Nanobody design against a malvid Rpn6 domain protein

The target is a 26S proteasome regulatory subunit Rpn6 N-terminal domain-containing protein from malvids, possibly a single domain of it.

Target sequence: MSSSYLPATTDSIAQALEASNRSDSISILYRVLDDPSSSPDALRIKEQAITNLSDYLREENRAQDLCNLLTVETLLFTDSQGKNCQNCQGNY

Starting nanobody, numbered sequentially along the chain: QVQLVESGGGLVQAGGSLRLSCAASGITISNYGIGWYRQAPGKERELVAGIVISLNSTYYADSVKGRFTISRDNAKNTVYLQMNSLKPEDTAVYYCAAIDNYDPGYLYWGQGTQVTVSS

Predicted starting complex, target first:
Amino acid sequence: MSSSYLPATTDSIAQALEASNRSDSISILYRVLDDPSSSPDALRIKEQAITNLSDYLREENRAQDLCNLLTVETLLFTDSQGKNCQNCQGNY
Amino acid sequence: QVQLVESGGGLVQAGGSLRLSCAASGITISNYGIGWYRQAPGKERELVAGIVISLNSTYYADSVKGRFTISRDNAKNTVYLQMNSLKPEDTAVYYCAAIDNYDPGYLYWGQGTQVTVSS
């Protein structure tokens, strides 16, 4: 059980977006994903976190981290199989 | 060829326990996200528990938190779902799925194992 997660709430997303640098924003968003909750509200927030993280990781050219993140996305949102990484090794 | 074989299902009384196993071949689980999903008749398949090994991250449905635990044994290339305090609402076919970390758009599915919890 992780004790370092942030609750998957709109406040936690705002905290990430208000961070003074990209590295802190990324760290906060990962901590949101570590929230053990899978309620509909929590999953909605985690999807926002994944969207923001994907943009940041793409901008930072962190292809392996992006593949890991998209694995989490597929795991959590399997009933929406349209969210696929086509080729994580080749960038998009 | 990727194969996932679920085992450990069966009939159990409410309050009982079962441990499901997902034995993988054709892959090394350390490079995969692994999830347990369930589907009751007339309902959509839902994530029960998952692990993304490269992130050392686990995920649980709220309906099972505190009762179910996902774990792995890399030497046996197997992922487990320990199911405690079972309720009739847990009755479903349970599926193991694997997600290639390098091609995360596809889930490889096992054939499923039936879990039936009687009151």

Every structure and outcome here is a computed prediction, and none comes from a laboratory measurement.

Mutant G33→A/N101→E behaves in prediction as a severely compromised binder and is dropped. In the parent sequence (the best design so far), CDR1 residue G33 grazes target T71, while CDR3 residue N101 hydrogen-bonds to target N68 and T71. The mutant has no reliable pose. The added methyl may crowd the target helix, or the longer glutamate may miss those bonds.

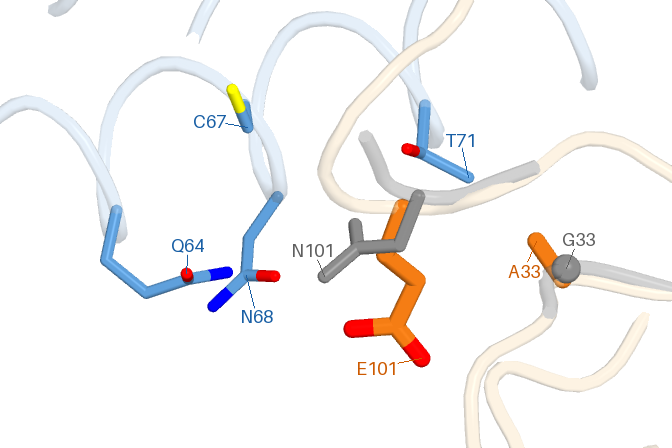
G33→A/N101→E overlaid on the parent pose near target Q64, C67, N68 and T71, with old side chains gray, new ones orange and target residues blue. Only one of the repeated predictions is pictured each time, with dashes for its possible hydrogen bonds; the text goes by what most predictions agree on, which may be fewer bonds.

Modelling places I34→L/P104→K below the parent sequence, which is kept. CDR1 position 34 only brushes target L75 with either side chain. In CDR3, P104 packs against target L70, T71, C85 and C88, and its backbone hydrogen-bonds to T74. Lysine holds none of these contacts, and binder D62 loses its backbone bond to target S38. Trading a rigid ring for a flexible, charged chain is the likelier cause.

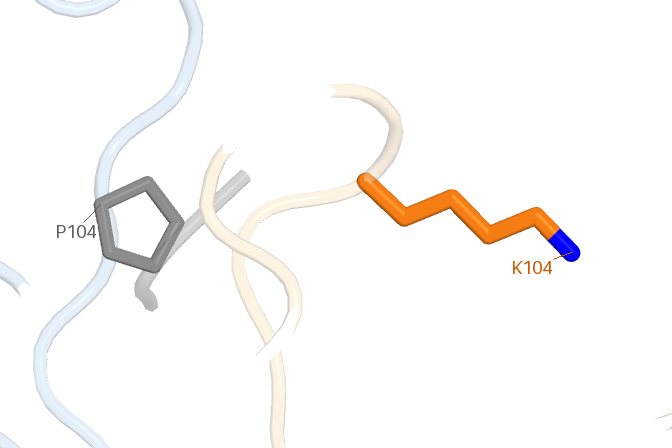
P104→K, with the old binder overlaid on the new pose and no target residue near enough to draw.

With Y59→V/Y102→S/P104→V in place, the binder is expected to bind far worse, and the mutant is discarded. It removes the CDR2 tyrosine covering target V72, L75 and L76, a CDR3 tyrosine skimming target Q64, C88 and Q89, and the well-packed proline. No dependable pose emerges, perhaps because two packing sites are disturbed at once.

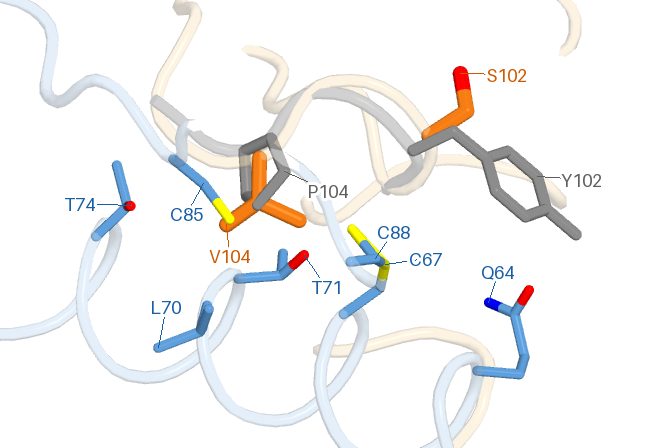
P104→V and Y102→S near target Q64, L70, T71, T74, C85 and C88.

Mutant G50→D/V52→R is predicted to be a much poorer binder and is not kept. In the parent's CDR2, G50 lies at the edge of target L75, and V52 rests on target T71 and V72. The model cannot place the mutant with confidence. Two larger, charged side chains probably suit this close, mostly nonpolar contact badly.

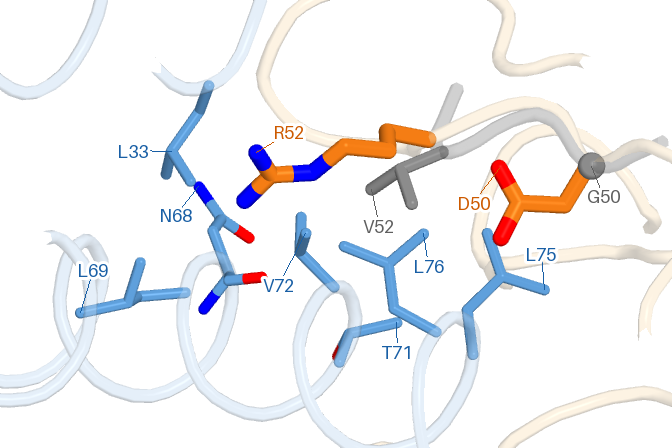
G50→D/V52→R overlaid on the parent pose near target N68, T71, V72, L75 and L76.

Prediction puts L55→D/N101→D/P104→R far below the parent sequence, which stays. The substitutions replace the CDR2 leucine lying against target N68, the asparagine bonded to target N68 and T71, and the proline. No convincing complex forms, and with three contacts altered together the loss cannot be assigned to any one.

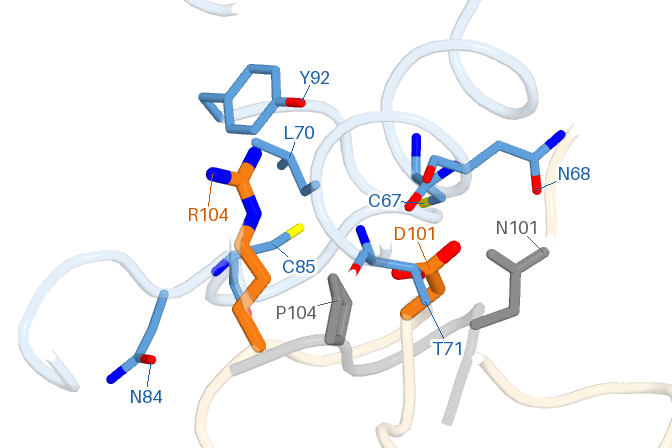
P104→R and N101→D overlaid on the parent pose near target N68, L70, T71 and C85.

Carrying V52→L/L107→Y, the binder is predicted to bind far worse, so neither substitution is retained. Binder V52 sits on target T71 and V72, and CDR3 residue L107 on target T74 and T78. The mutant finds no settled pose. Leucine may be too long for the space at 52, or the stiff tyrosine ring may fit poorly at 107.

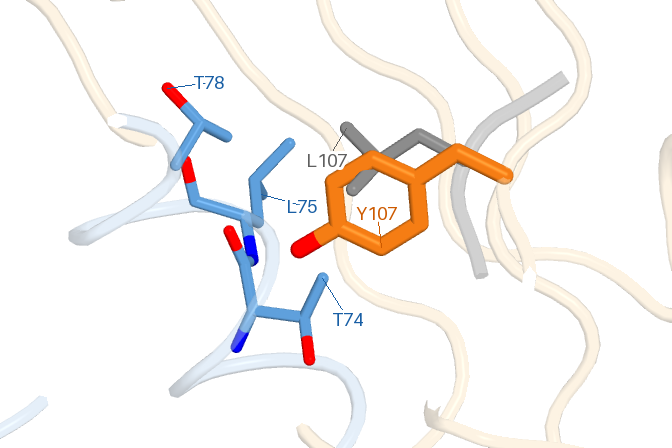
L107→Y overlaid on the parent pose near target T74, L75 and T78.

Mutant D100→N/P104→E comes out as a weaker predicted binder and is set aside. In CDR3, D100 has only a marginal contact with target T71, which asparagine does not sustain. Glutamate at 104 merely grazes target C85, giving up the proline's packing and its backbone bond to target T74. That larger loss probably accounts for the decline.

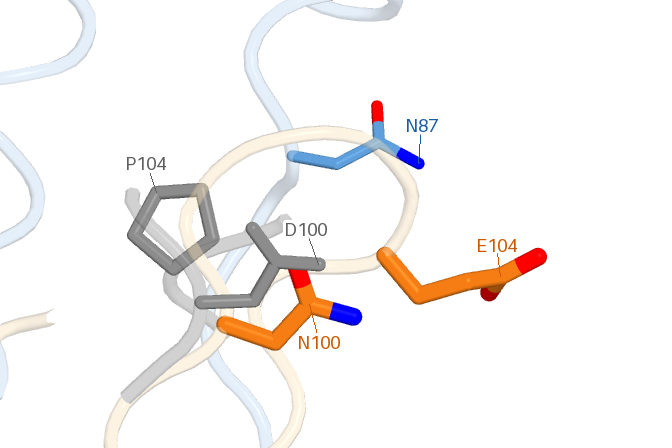
D100→N/P104→E near target N87, with the old binder overlaid on the new pose.

The computed result for D100→K/P104→L falls far below the parent sequence, and it too is dropped. Lysine reverses the charge beside target T71, leucine replaces the proline against target L70 and C85, and the pose becomes unreliable. Since leucine is also nonpolar, the proline's shape or backbone restraint may be what matters, although the lysine could contribute.

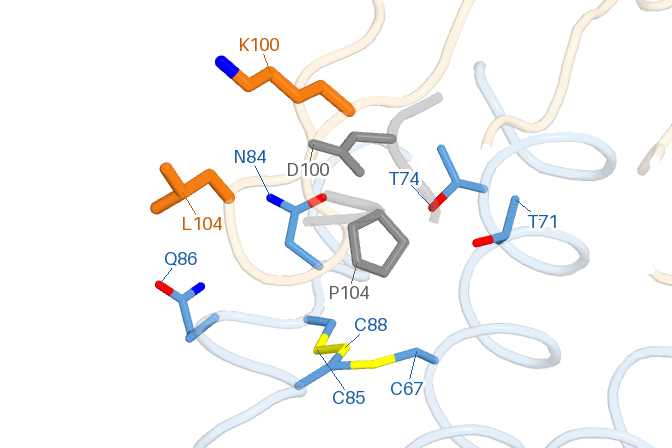
D100→K/P104→L overlaid on the parent pose near target T71, T74, C85 and C88.

With I34→V/Y102→T, the binder is expected to bind about as well as before, and the parent sequence stands. Binder position 34 still brushes target L75. Threonine at 102 swaps faint contacts with target Q64, C88 and Q89 for a faint one with C85, and binder L107 slips off target T78. Both substituted positions appear peripheral in this pose.

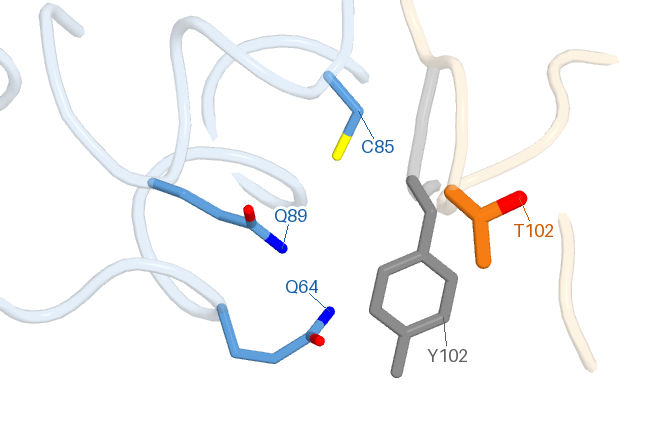
Y102→T near target Q64, C85 and Q89.

Mutant L55→M/Y59→W behaves in prediction as an improved binder and becomes the parent sequence. In CDR2, methionine keeps the contact with target N68 and reaches V72 as well. Tryptophan still covers target V72, L75 and L76, adds P36, and hydrogen-bonds to the backbone of L33. Binder S57 gains a bond to target D34, and binder Y60 pairs its backbone with target P36 and S38. Binder L47 leaves target L75, and binder D62 loses its bonds to S38. The longer reach of the two side chains plausibly explains the net gain.

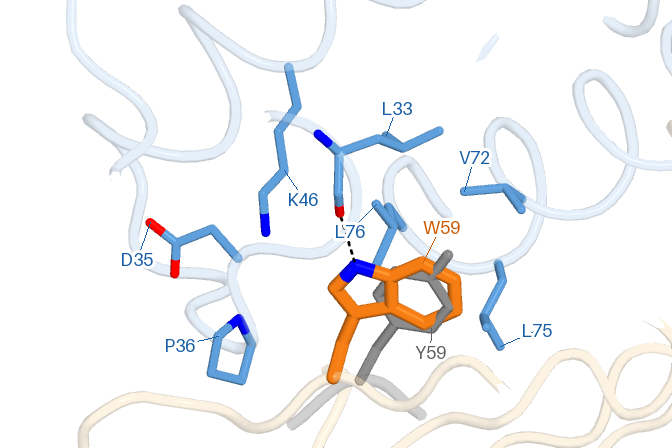
Y59→W near target L33, P36, V72, L75 and L76.

Modelling places S57→F/W59→Y above the parent sequence, which it replaces. Phenylalanine at CDR2 position 57 gives up the bond to target D34 and takes over the nonpolar patch of V72, L75 and L76. The restored Y59 lies against target S38 and L76. Binder L47, S54 and M55 gain packing on target L75, N68 and L69 respectively, while binder Y60 loses its backbone pairing and Y37 leaves target T78. Two rings sharing the patch seem to serve better than one tryptophan.

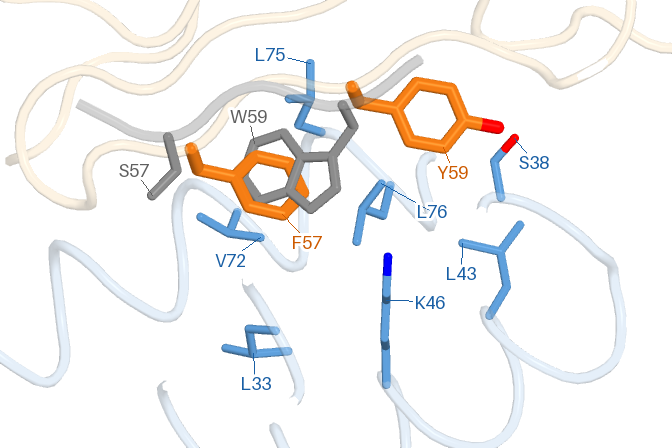
S57→F/W59→Y near target L33, S38, V72, L75 and L76.

With G35→P/D100→E in place, predicted binding is about the same, and the substitutions are not adopted. Proline at CDR1 position 35 turns a glancing contact with target L75 into real packing, and binder Y59 also reaches L75. E100 stays marginal at target T71. These gains may be offset as binder Y37 loses its bond to the target L75 backbone, and binder L47 and S54 lose packing on target L76 and N68.

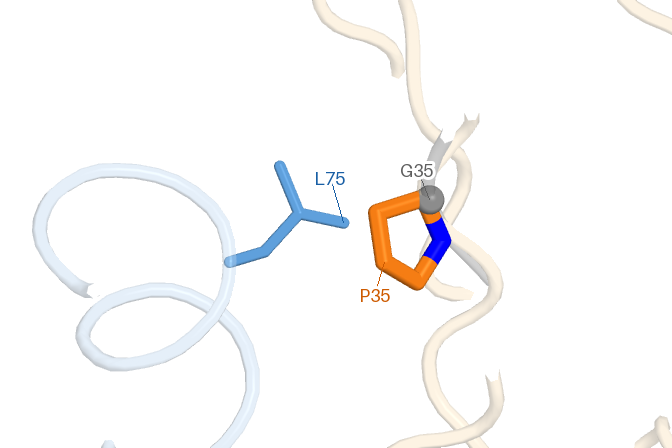
G35→P beside target L75.

Mutant N56→D/F57→S is modelled as a compromised binder and is discarded. In CDR2, N56 only skims target D34, and aspartate there holds no contact. Serine at 57 abandons target V72, L75 and L76. Binder Y59 moves onto V72 and L75, but M55 loses target Y30 and L69, and S54 its packing on target N68. The missing ring is the probable cause, though repulsion between binder D56 and target D34 may add to it.

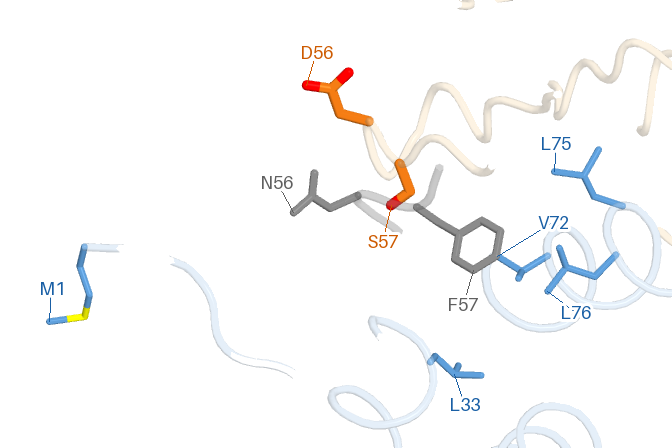
N56→D/F57→S near target L33, V72, L75 and L76.

Prediction ranks I34→V/V52→L/I99→Y far below the parent sequence, which is unchanged. The mutant has no trustworthy pose. Since I34→V was tolerated earlier, suspicion falls on enlarging binder V52, over target T71 and V72, or CDR3 residue I99, over target T71, T74 and L75. Both probably have little room against the helix.

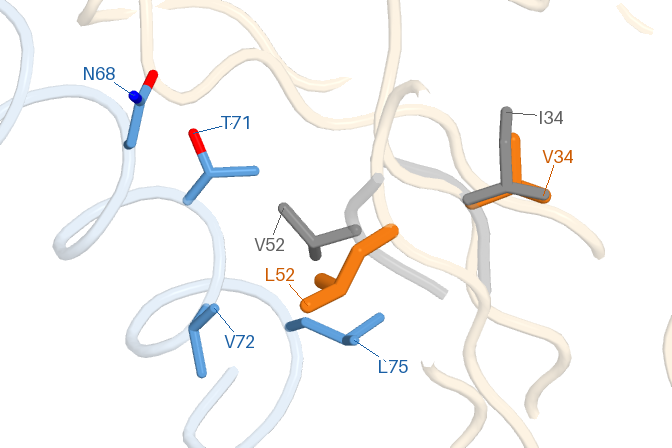
V52→L and I34→V overlaid on the parent pose near target N68, T71, V72 and L75.

Given Y59→F/D103→T/Y106→L, the binder is expected to bind much as before, so the parent sequence is retained. Binder F59 keeps the contacts with target S38 and L76, suggesting that the hydroxyl is dispensable. In CDR3, T103 gains packing on target Q89, while L106 drops a faint contact with target N84. The backbone bond to target T74 passes from binder P104 to G105, and P104 leaves target T71.

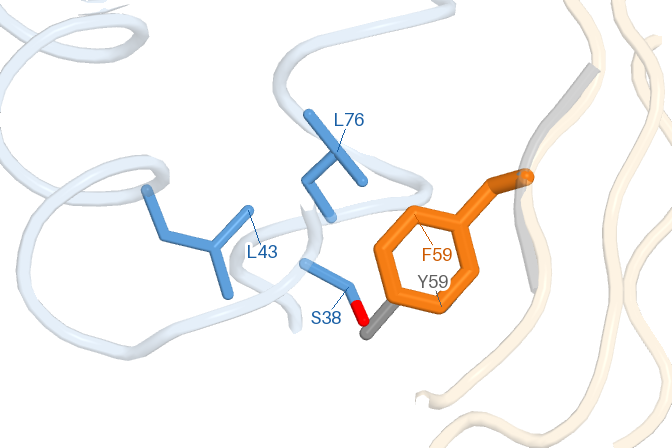
Y59→F near target S38, L43 and L76.

Mutant D100→S/N101→D/L107→R is predicted to be an improved binder and becomes the parent sequence. The pose shifts. Where binder L107 rested on target T74 and T78, arginine hydrogen-bonds to the backbone of T74 and D79 and lies against S80. Binder D101 trades the bonds to target N68 and T71 for packing on L70, and S100 remains marginal at T71. Binder Y37 loses its bond to target L75, L47 leaves target L76, and I99 leaves target T71. Arginine's long reach and hydrogen-bond donors suit exposed backbone carbonyls and may drive the gain, but it is never tested alone.

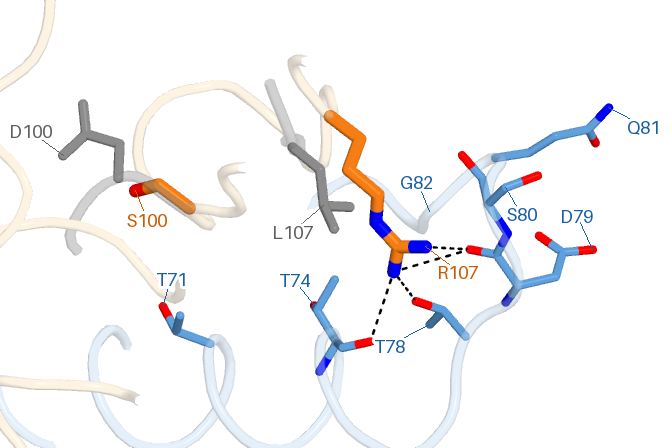
L107→R and D100→S near target T71, T74, T78, D79 and S80.

Modelling puts V52→I/S100→D/D101→A below the parent sequence, and it is not kept. Binder I52 adds target L75 to its contacts with T71 and V72, and binder I99 regains T71. However, D100 holds no contact and A101 moves from target L70 to C67. Binder S54, M55 and F57 lose packing on target N68, L69 and L76 respectively. The larger isoleucine may nudge CDR2 off the helix, although the CDR3 substitutions could also be responsible.

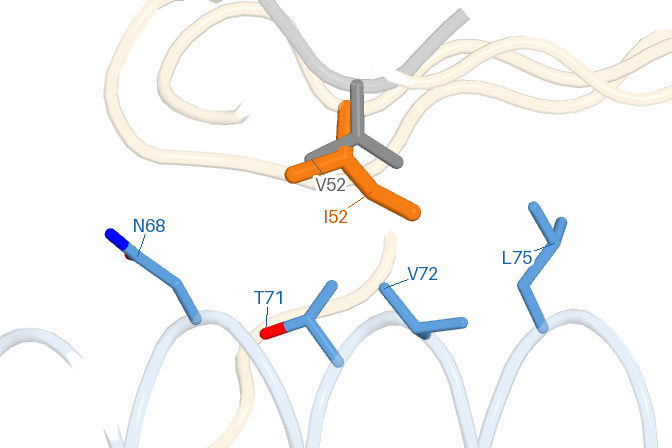
V52→I near target N68, T71, V72 and L75.

The best design overall is the start with L55→M/S57→F/D100→S/N101→D/L107→R. It is predicted to bind far better than the starting nanobody, with a confidently modelled interface.

Final sequence: QVQLVESGGGLVQAGGSLRLSCAASGITISNYGIGWYRQAPGKERELVAGIVISMNFTYYADSVKGRFTISRDNAKNTVYLQMNSLKPEDTAVYYCAAISDYDPGYRYWGQGTQVTVSS

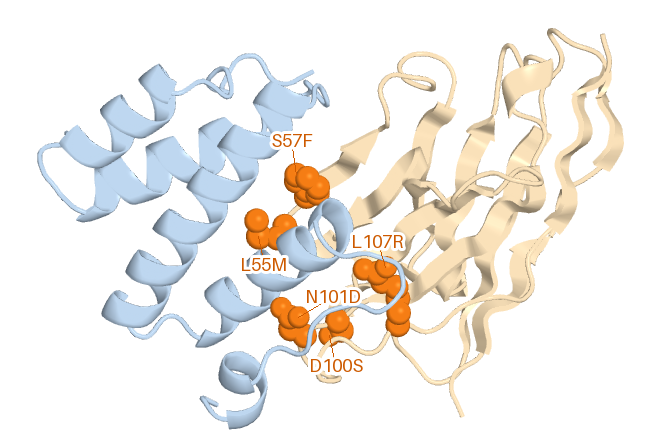
The final complex, with the target pale blue, the binder pale orange and side chains that differ from the start as orange spheres.

The predictions favor a binder that covers the target helix from N68 to L76, especially its nonpolar V72, L75 and L76. That means a flexible methionine at binder position 55, phenylalanine at 57, tyrosine or phenylalanine at 59, and aliphatic V52, I99 and L47 close against the helix. Polar contacts secure the edges: binder S54 bonds to target N68, framework Y60 and K65 to the target loop at P36 and S38, and R107 to the backbone of target T74 and D79. Binder D101 and Y102 add packing on target L70 and Y92.

The predictions disfavor enlarging binder V52, putting charge at 50 and 52, or removing the ring at 57. Every mutant replacing P104 also fares worse, although that proline is not among the final design's main contacts and may act by shaping CDR3. All substitutions were made in combination, so these preferences are inferences, and an added contact is not expected to help if it costs others nearby.